User: The target is a peptidoglycan-binding lysin domain-containing protein from Janibacter hoylei, possibly just one domain of it.

Target sequence: MVRRGDSLWSIVRAQLGPGATDAEIADAWPRWHAANARRVGPDPHLLLPGTRLVPPTDRHEPGTSPTTKGTP

Starting antibody Fv: VH: EVQLVESGGSVVQPGRALRLSCAASGISLLLTWMYWVRQAPGKGLEWLGVITGRHGITYYADSVKGRFTISRDNSKNTLYLQMNSLRIEDTAVYYCAKADFTSSSGRIFLDVWGQGTTVTVSS VL: QSVLTQPRSVSGSPGQSVTISCTGTSSDVRLYDYLSWYQQHPGKAPKFMIYDVSKRASGVPDRFSGSKSGNTASLIISGLQAEDEADYYCSSTSRNFKQVFGGGTQLTVL

A model of the two together, with the target as the first chain:
Amino acid sequence: MVRRGDSLWSIVRAQLGPGATDAEIADAWPRWHAANARRVGPDPHLLLPGTRLVPPTDRHEPGTSPTTKGTP
Amino acid sequence: EVQLVESGGSVVQPGRALRLSCAASGISLLLTWMYWVRQAPGKGLEWLGVITGRHGITYYADSVKGRFTISRDNSKNTLYLQMNSLRIEDTAVYYCAKADFTSSSGRIFLDVWGQGTTVTVSS
Amino acid sequence: QSVLTQPRSVSGSPGQSVTISCTGTSSDVRLYDYLSWYQQHPGKAPKFMIYDVSKRASGVPDRFSGSKSGNTASLIISGLQAEDEADYYCSSTSRNFKQVFGGGTQLTVL
Repeated sequence: MVRRGDSLWSIVRAQLGPGATDAEIADAWPRWHAANARRVGPDPHLLLPGTRLVPPTDRHEPGTSPTTKGTP
Repeated sequence: EVQLVESGGSVVQPGRALRLSCAASGISLLLTWMYWVRQAPGKGLEWLGVITGRHGITYYADSVKGRFTISRDNSKNTLYLQMNSLRIEDTAVYYCAKADFTSSSGRIFLDVWGQGTTVTVSS
Repeated sequence: QSVLTQPRSVSGSPGQSVTISCTGTSSDVRLYDYLSWYQQHPGKAPKFMIYDVSKRASGVPDRFSGSKSGNTASLIISGLQAEDEADYYCSSTSRNFKQVFGGGTQLTVL
């Protein structure tokens, strides 16, 4: 449940863990917005207290991120 | 120091295709959201699209959706804009820009811009 | 679908202060919480100046400042100098991470 002062960005950071980098948050953020668009609306920065959010379930495993992407 | 250099702009006829490049240095495009923005002569800035970092998810302006494609080659650290079915109203200077985020709330700003490359669509 | 409205032009004399406004429609009242500003000299790329309404980018003189009140954000340029003559754009994020730009304001230094 969304608390006063929360943003979708800060909620995604909390779900990924306290060591999440800005790049990791930015990778998950659009999927969180898409999964919750009906509850949150079209603005990715508008988040009303009391909104119930669901994690995106179809694109990534919960927990530890795979490291197989982004070969230089 | 982050630098972005666009190239590939030229004069082409309506209906043709053109691919623009944006060579990046000082950052890895794999980890970086990149934006394309254009500016028609005498007009303001117009957002065209964005590619996100690791997963490469793309979003496009309605005016170019279906005609333009954003891609990148991570081994060359280069961003591309493929423009198909060009129209006279696509005449503009095309910029690539790097996004950054506020750590507290993820607000997006475009902190580094390339110099631009000019596309002229005329018969 | 949000629109950021700027005046087409403003002017000021050297040493004076000018204010450039950026006003959103009522449907997008939250745009001003994360607005950024860009400066563009003729023939040049935009230059990042202000983010998060009021924070200056690295290297931007402190005579440039930003603020907001209600649905209007402002870029304030004090101690106006000839090189400040440029176009100025406000910007914010909208649906699907789109960057919305204002129409631009031409600043003339008289």

What is the site like?

Expert: It spans helical residues such as Trp9, Asp27, Trp29 and His33, and loops at Pro42 to His45 and Asp58 to Glu61. Every structure and outcome here reflects a computational prediction of the interface, not an experiment. Numbering is sequential along each chain, including the antibody's VH and VL. Each mutant is compared with the parent, the best design so far. Initially that is the starting Fv, which has no reliable placement on the target.

User: What does VH G106D do in CDR-H3?

Expert: Without a settled pose, Gly106 has no known partners. The mutant is disfavored by the calculation. It too lacks a reliable placement, so contacts cannot explain the loss.

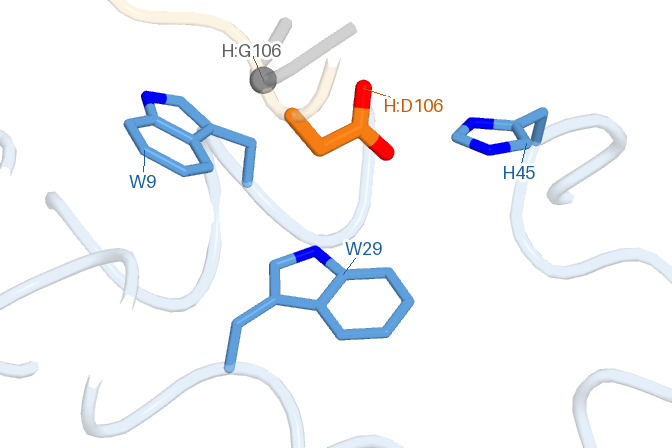
VH G106D is shown with the old residue in gray, the new one in orange, and target Trp9, Trp29 and His45 in blue. Dashes in these pictures mark polar contacts in a single prediction; some don't hold up in repeat predictions, and the text doesn't count them.

User: What about VL Y34S+N96T?

Expert: Neither Tyr34 in CDR-L1 nor Asn96 in CDR-L3 has assignable contacts. Predicted affinity is about the same with these small hydroxyl side chains. The pose stays uncertain, and the parent is kept.

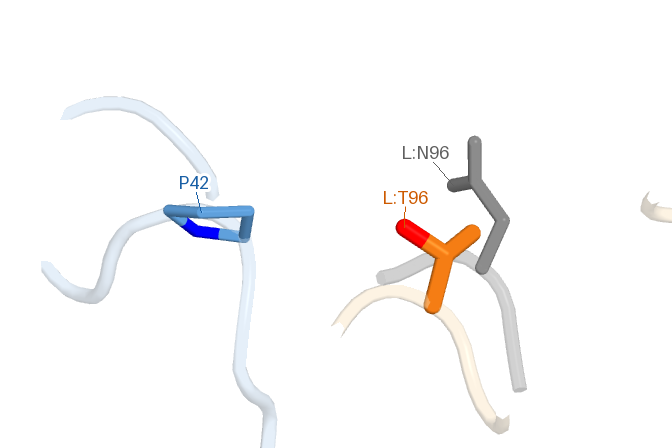
VL N96T is shown with target Pro42.

User: And VL T93Q?

Expert: What Thr93 touches from CDR-L3 is unknown. The calculation is essentially indifferent to this replacement. A longer neutral polar side chain brings no defined pose, and it is not carried forward.

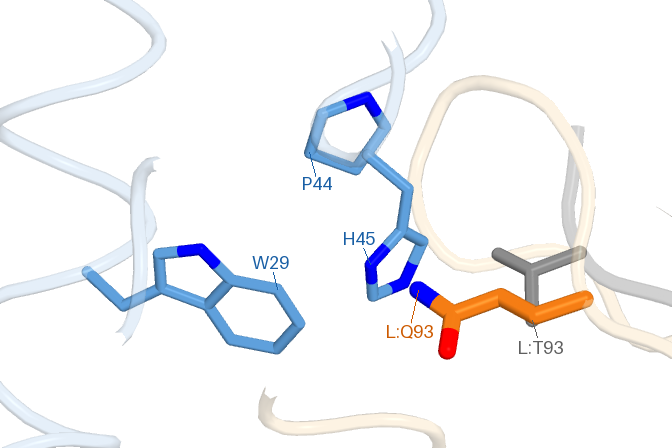
VL T93Q appears with target Trp29, Pro44 and His45.

User: How does VH G106N fare?

Expert: The parent's Gly106 still has no defined neighbors on the target. This mutant is predicted to bind more weakly, with its placement unresolved. Asparagine is neutral, so charge alone probably does not explain the aspartate result.

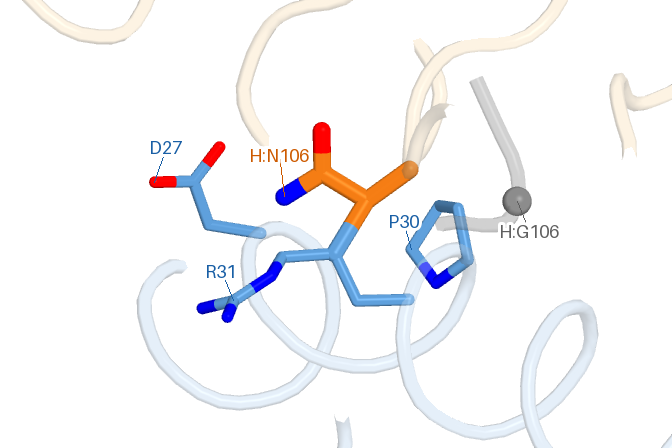
VH G106N is drawn with target Asp27, Pro30 and Arg31, with the old binder laid onto the new pose.

User: What happens with VH F101I+S103G+S104F?

Expert: These CDR-H3 residues have no established partners. Together, the replacements are predicted to diminish binding. The loop loses one aromatic ring, gains another and sheds two hydroxyls, but no dependable pose emerges and no single change can be blamed.

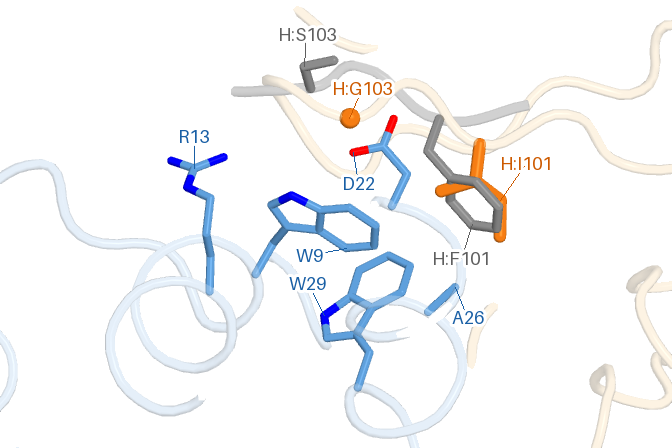
VH F101I+S103G is shown with target Trp9, Arg13, Asp22, Ala26 and Trp29.

User: What does VL F97L do?

Expert: Phe97 lies in CDR-L3, its contacts undetermined. Predicted affinity is lower with leucine. The geometry remains unclear, but as both residues are hydrophobic, the ring's size or flatness may matter.

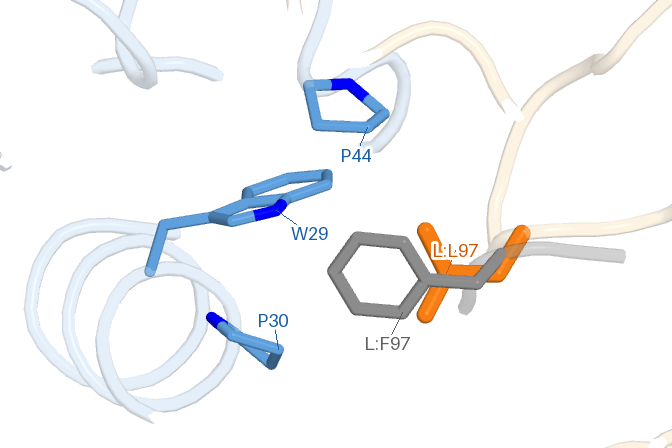
VL F97L appears with target Trp29, Pro30 and Pro44.

User: And VH W33D+S105M together with VL F97L?

Expert: No partners can be given for VH Trp33 in CDR-H1, VH Ser105 in CDR-H3 or VL Phe97. The calculation disfavors the combination and finds no firm pose. Since F97L is unfavorable alone, this says little about either VH replacement.

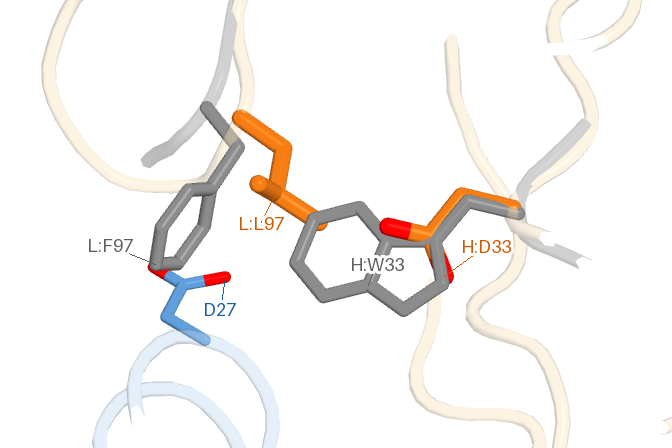
VH W33D and VL F97L are drawn with target Asp27, with the old binder superposed on the new pose.

User: What about VH S104L?

Expert: Ser104 has no known contact from its place in CDR-H3. Predicted binding hardly changes, so the parent stays. The added hydrophobic bulk yields no defined interface.

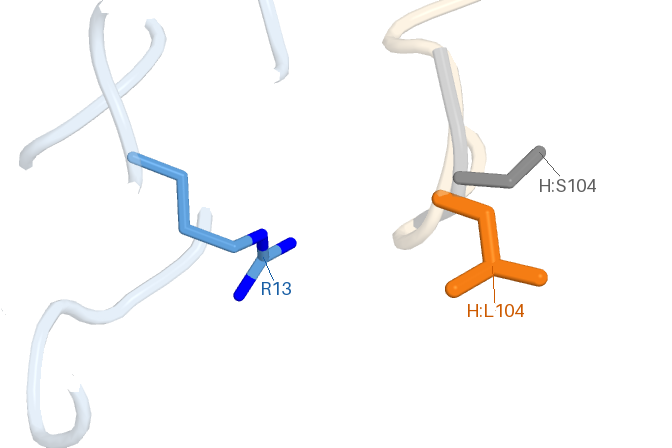
VH S104L is shown with target Arg13.

User: How does VH I57E+S103R with VL Y34W fare?

Expert: The old residues, in CDR-H2, CDR-H3 and CDR-L1 respectively, have no assignable partners. Predicted affinity is roughly unchanged, and the mutant is set aside.

It does have a readable pose. VH Arg103 forms a salt bridge with target Asp22, and its backbone hydrogen-bonds to target Trp9 and Arg13. VH Glu57 only grazes target Pro30 and Arg31, while VL Trp34 makes no consistent contact. A plausible charge pair evidently need not improve a design overall.

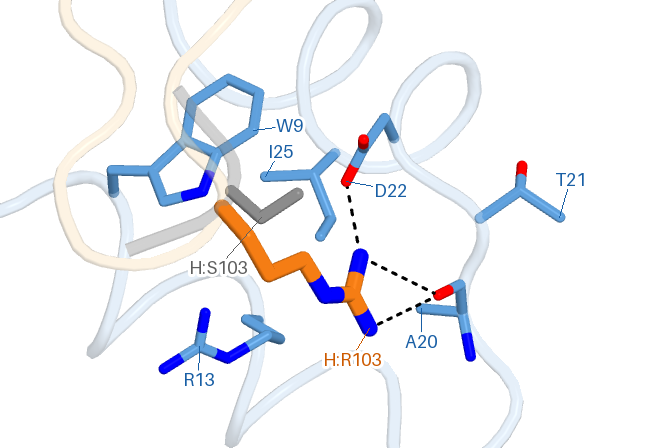
VH S103R appears with target residues including Trp9, Arg13 and Asp22.

User: What does VH T102I+S103I do?

Expert: The parent gives no trustworthy contacts for Thr102 or Ser103. The pair of isoleucines is predicted to diminish binding, and the pose is unsettled. This stretch of CDR-H3 may tolerate hydrophobic bulk poorly, though the two effects cannot be separated.

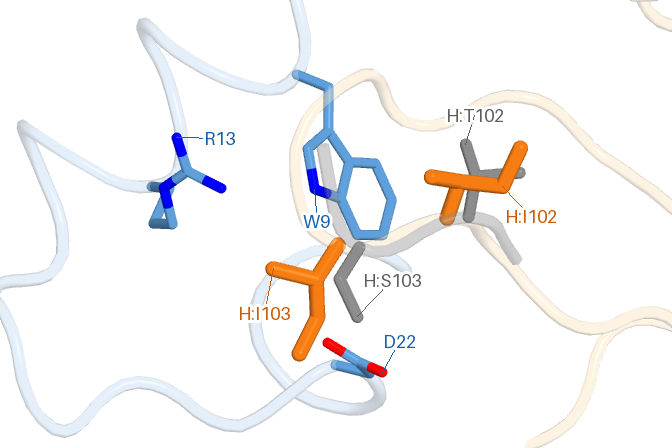
VH T102I+S103I is shown with target Trp9, Arg13 and Asp22.

User: And VH S103Y alone?

Expert: Ser103 again has no defined partner. With tyrosine, the Fv is predicted to bind more weakly and remains unplaced. Tyrosine keeps a hydroxyl, so its large rigid ring may be the difficulty.

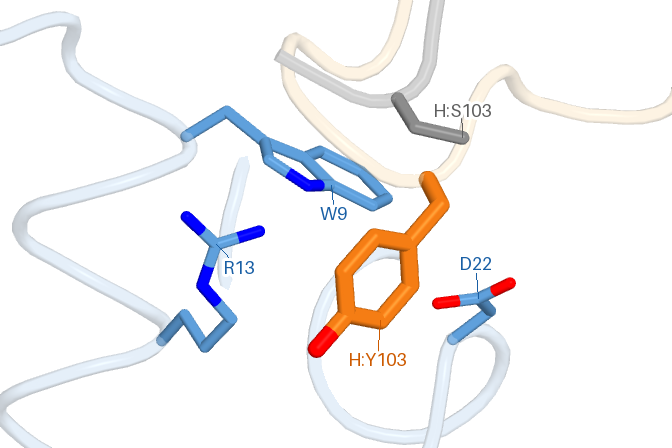
VH S103Y is drawn with target Trp9, Arg13 and Asp22.

User: What about VH G106V?

Expert: The contacts of Gly106 remain unknown. Valine is disfavored by the calculation, with no clear pose. Charged, polar and hydrophobic replacements all lose here, suggesting that the loop needs glycine's small size or backbone freedom.

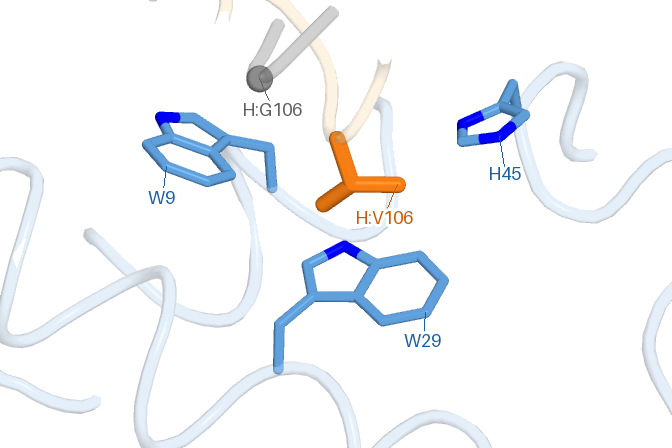
VH G106V appears with target Trp9, Trp29 and His45.

User: What happens with VL D28F+N96Y?

Expert: Asp28 in CDR-L1 and Asn96 in CDR-L3 have no established contacts. This mutant is predicted to bind more tightly and becomes the parent.

In its pose, VL Tyr96 rests against target His33 and Pro42, with a backbone-to-backbone hydrogen bond to Pro42. VL Phe28 has no persistent partner on the target. Aromatic rings pack well against histidine and proline, which could explain the gain, but neither replacement is tested alone.

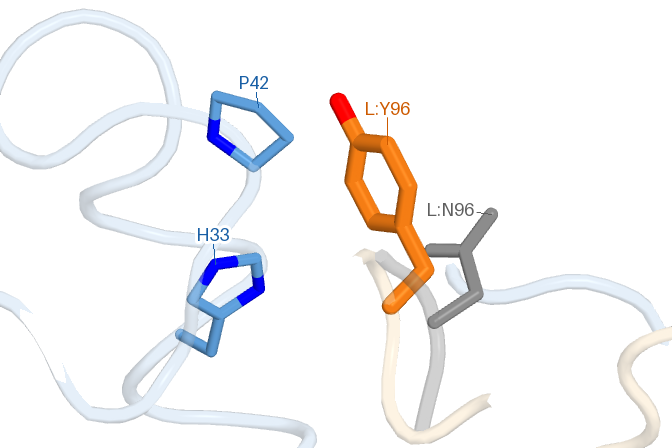
VL N96Y is shown with target His33 and Pro42.

User: What does VH R54S do?

Expert: Arg54 in CDR-H2 holds target Asp27 through a salt bridge and a backbone hydrogen bond. Serine is predicted to boost binding and is carried forward.

Ser54 keeps the backbone bond and trades the salt bridge for a side-chain hydrogen bond to Asp27. The pose shifts: VH Leu31 now leans on target Asp27, VH Trp33 hydrogen-bonds to the backbone of target Ala26, and VH His55 loses its packing against Asp27 while gaining a hydrogen bond to target Arg31. The shorter side chain probably lets neighboring residues settle more favorably.

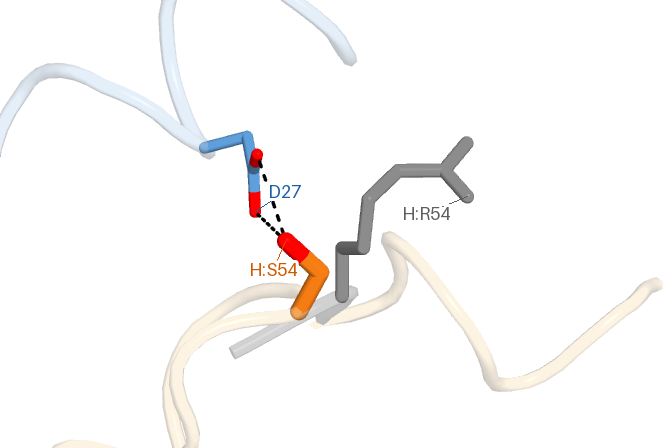
VH R54S is drawn with target Asp27.

User: And VL R95D?

Expert: Arg95 in CDR-L3 lies against target Pro42. Predicted affinity is higher after the charge reversal, making this mutant the parent. Asp95 lies against the same proline, so the contacts do not account for the gain.

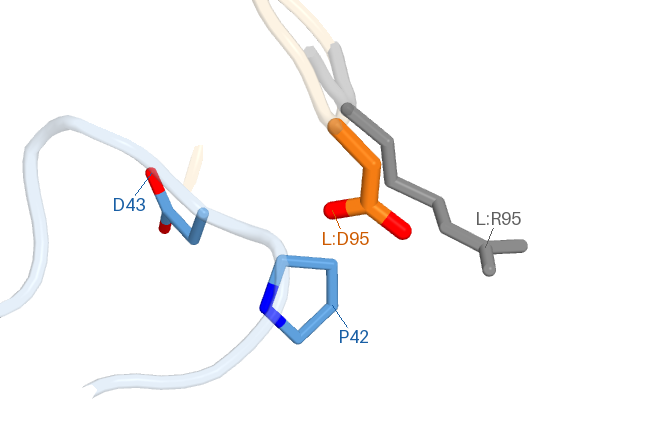
VL R95D appears with target Pro42 and Asp43.

User: How does VH H55Y with VL T93D+S94G fare?

Expert: VH His55 in CDR-H2 sits against target Arg31. In CDR-L3, VL Thr93 and Ser94 only brush target His45 and Pro44, respectively. The mutant is favored by the calculation, and all three replacements are kept.

The pose shifts, with VH Tyr55 covering both target Arg31 and His60. VL Asp93 packs against and hydrogen-bonds to target His45, while VL Gly94 still only skims Pro44. The larger ring and the carboxylate accepting a hydrogen bond may both help, though their shares are unknown. One possible cost is that VL Asp95 now approaches the similarly charged target Asp43.

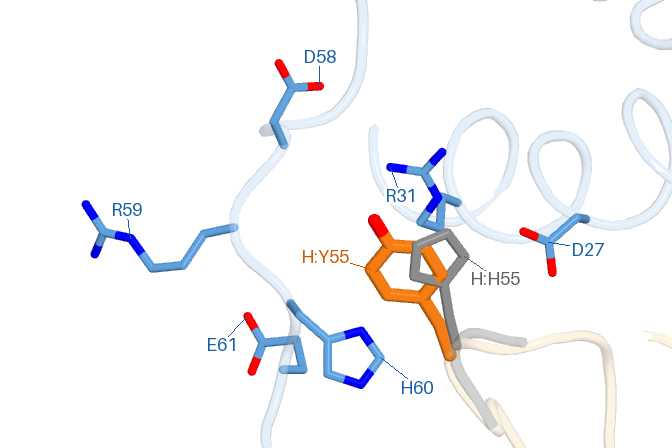
VH H55Y is shown with target residues including Asp27, Arg31 and His60.

User: What about VH R107G?

Expert: Arg107 in CDR-H3 rests on target His45. Predicted affinity is far lower with glycine, so the parent stands. The mutant no longer has a dependable pose, perhaps because it loses that packing, loosens the loop, or both.

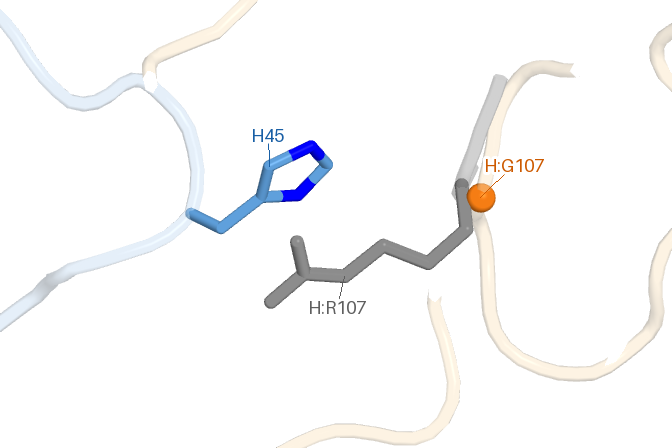
VH R107G is drawn with target His45, with the mutant laid onto the parent's pose.

User: Which design is best overall?

Expert: It carries VH R54S+H55Y and VL D28F+T93D+S94G+R95D+N96Y. It is predicted to bind far more tightly than the starting Fv, with moderate confidence in the modelled interface.

Its sequence: VH: EVQLVESGGSVVQPGRALRLSCAASGISLLLTWMYWVRQAPGKGLEWLGVITGSYGITYYADSVKGRFTISRDNSKNTLYLQMNSLRIEDTAVYYCAKADFTSSSGRIFLDVWGQGTTVTVSS VL: QSVLTQPRSVSGSPGQSVTISCTGTSSFVRLYDYLSWYQQHPGKAPKFMIYDVSKRASGVPDRFSGSKSGNTASLIISGLQAEDEADYYCSSDGDYFKQVFGGGTQLTVL

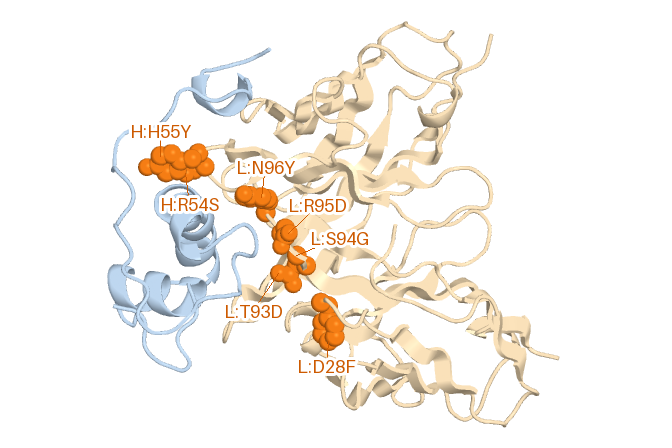
The whole final complex shows the target in pale blue, the binder in pale orange, and side chains that differ from the start as orange spheres.

User: What does this target want from a binder?

Expert: The predictions favor aromatic and hydrophobic side chains over its helices. VH Trp33 covers target Ala26, Trp29 and Pro30; VH Phe101 meets Trp9, Ala26 and Trp29; and VL Phe97 spans Trp29, Pro30, His33 and Pro44. VH Ile57 and Ile108 add packing nearby.

At the target's helical acids, they favor small hydrogen-bonding residues: VH Ser54 for Asp27 and VH Ser103 for Asp22. Toward its loops, they favor VL Tyr96 at Pro42, VH Tyr55 at His60, and both VL Asp93 and the long VH Arg107 at His45, although the two tyrosines and Asp93 are supported only in combinations.

They argue against replacing VH Gly106, putting tyrosine at VH 103, shrinking VL Phe97 to leucine and, especially, removing the side chain of VH Arg107.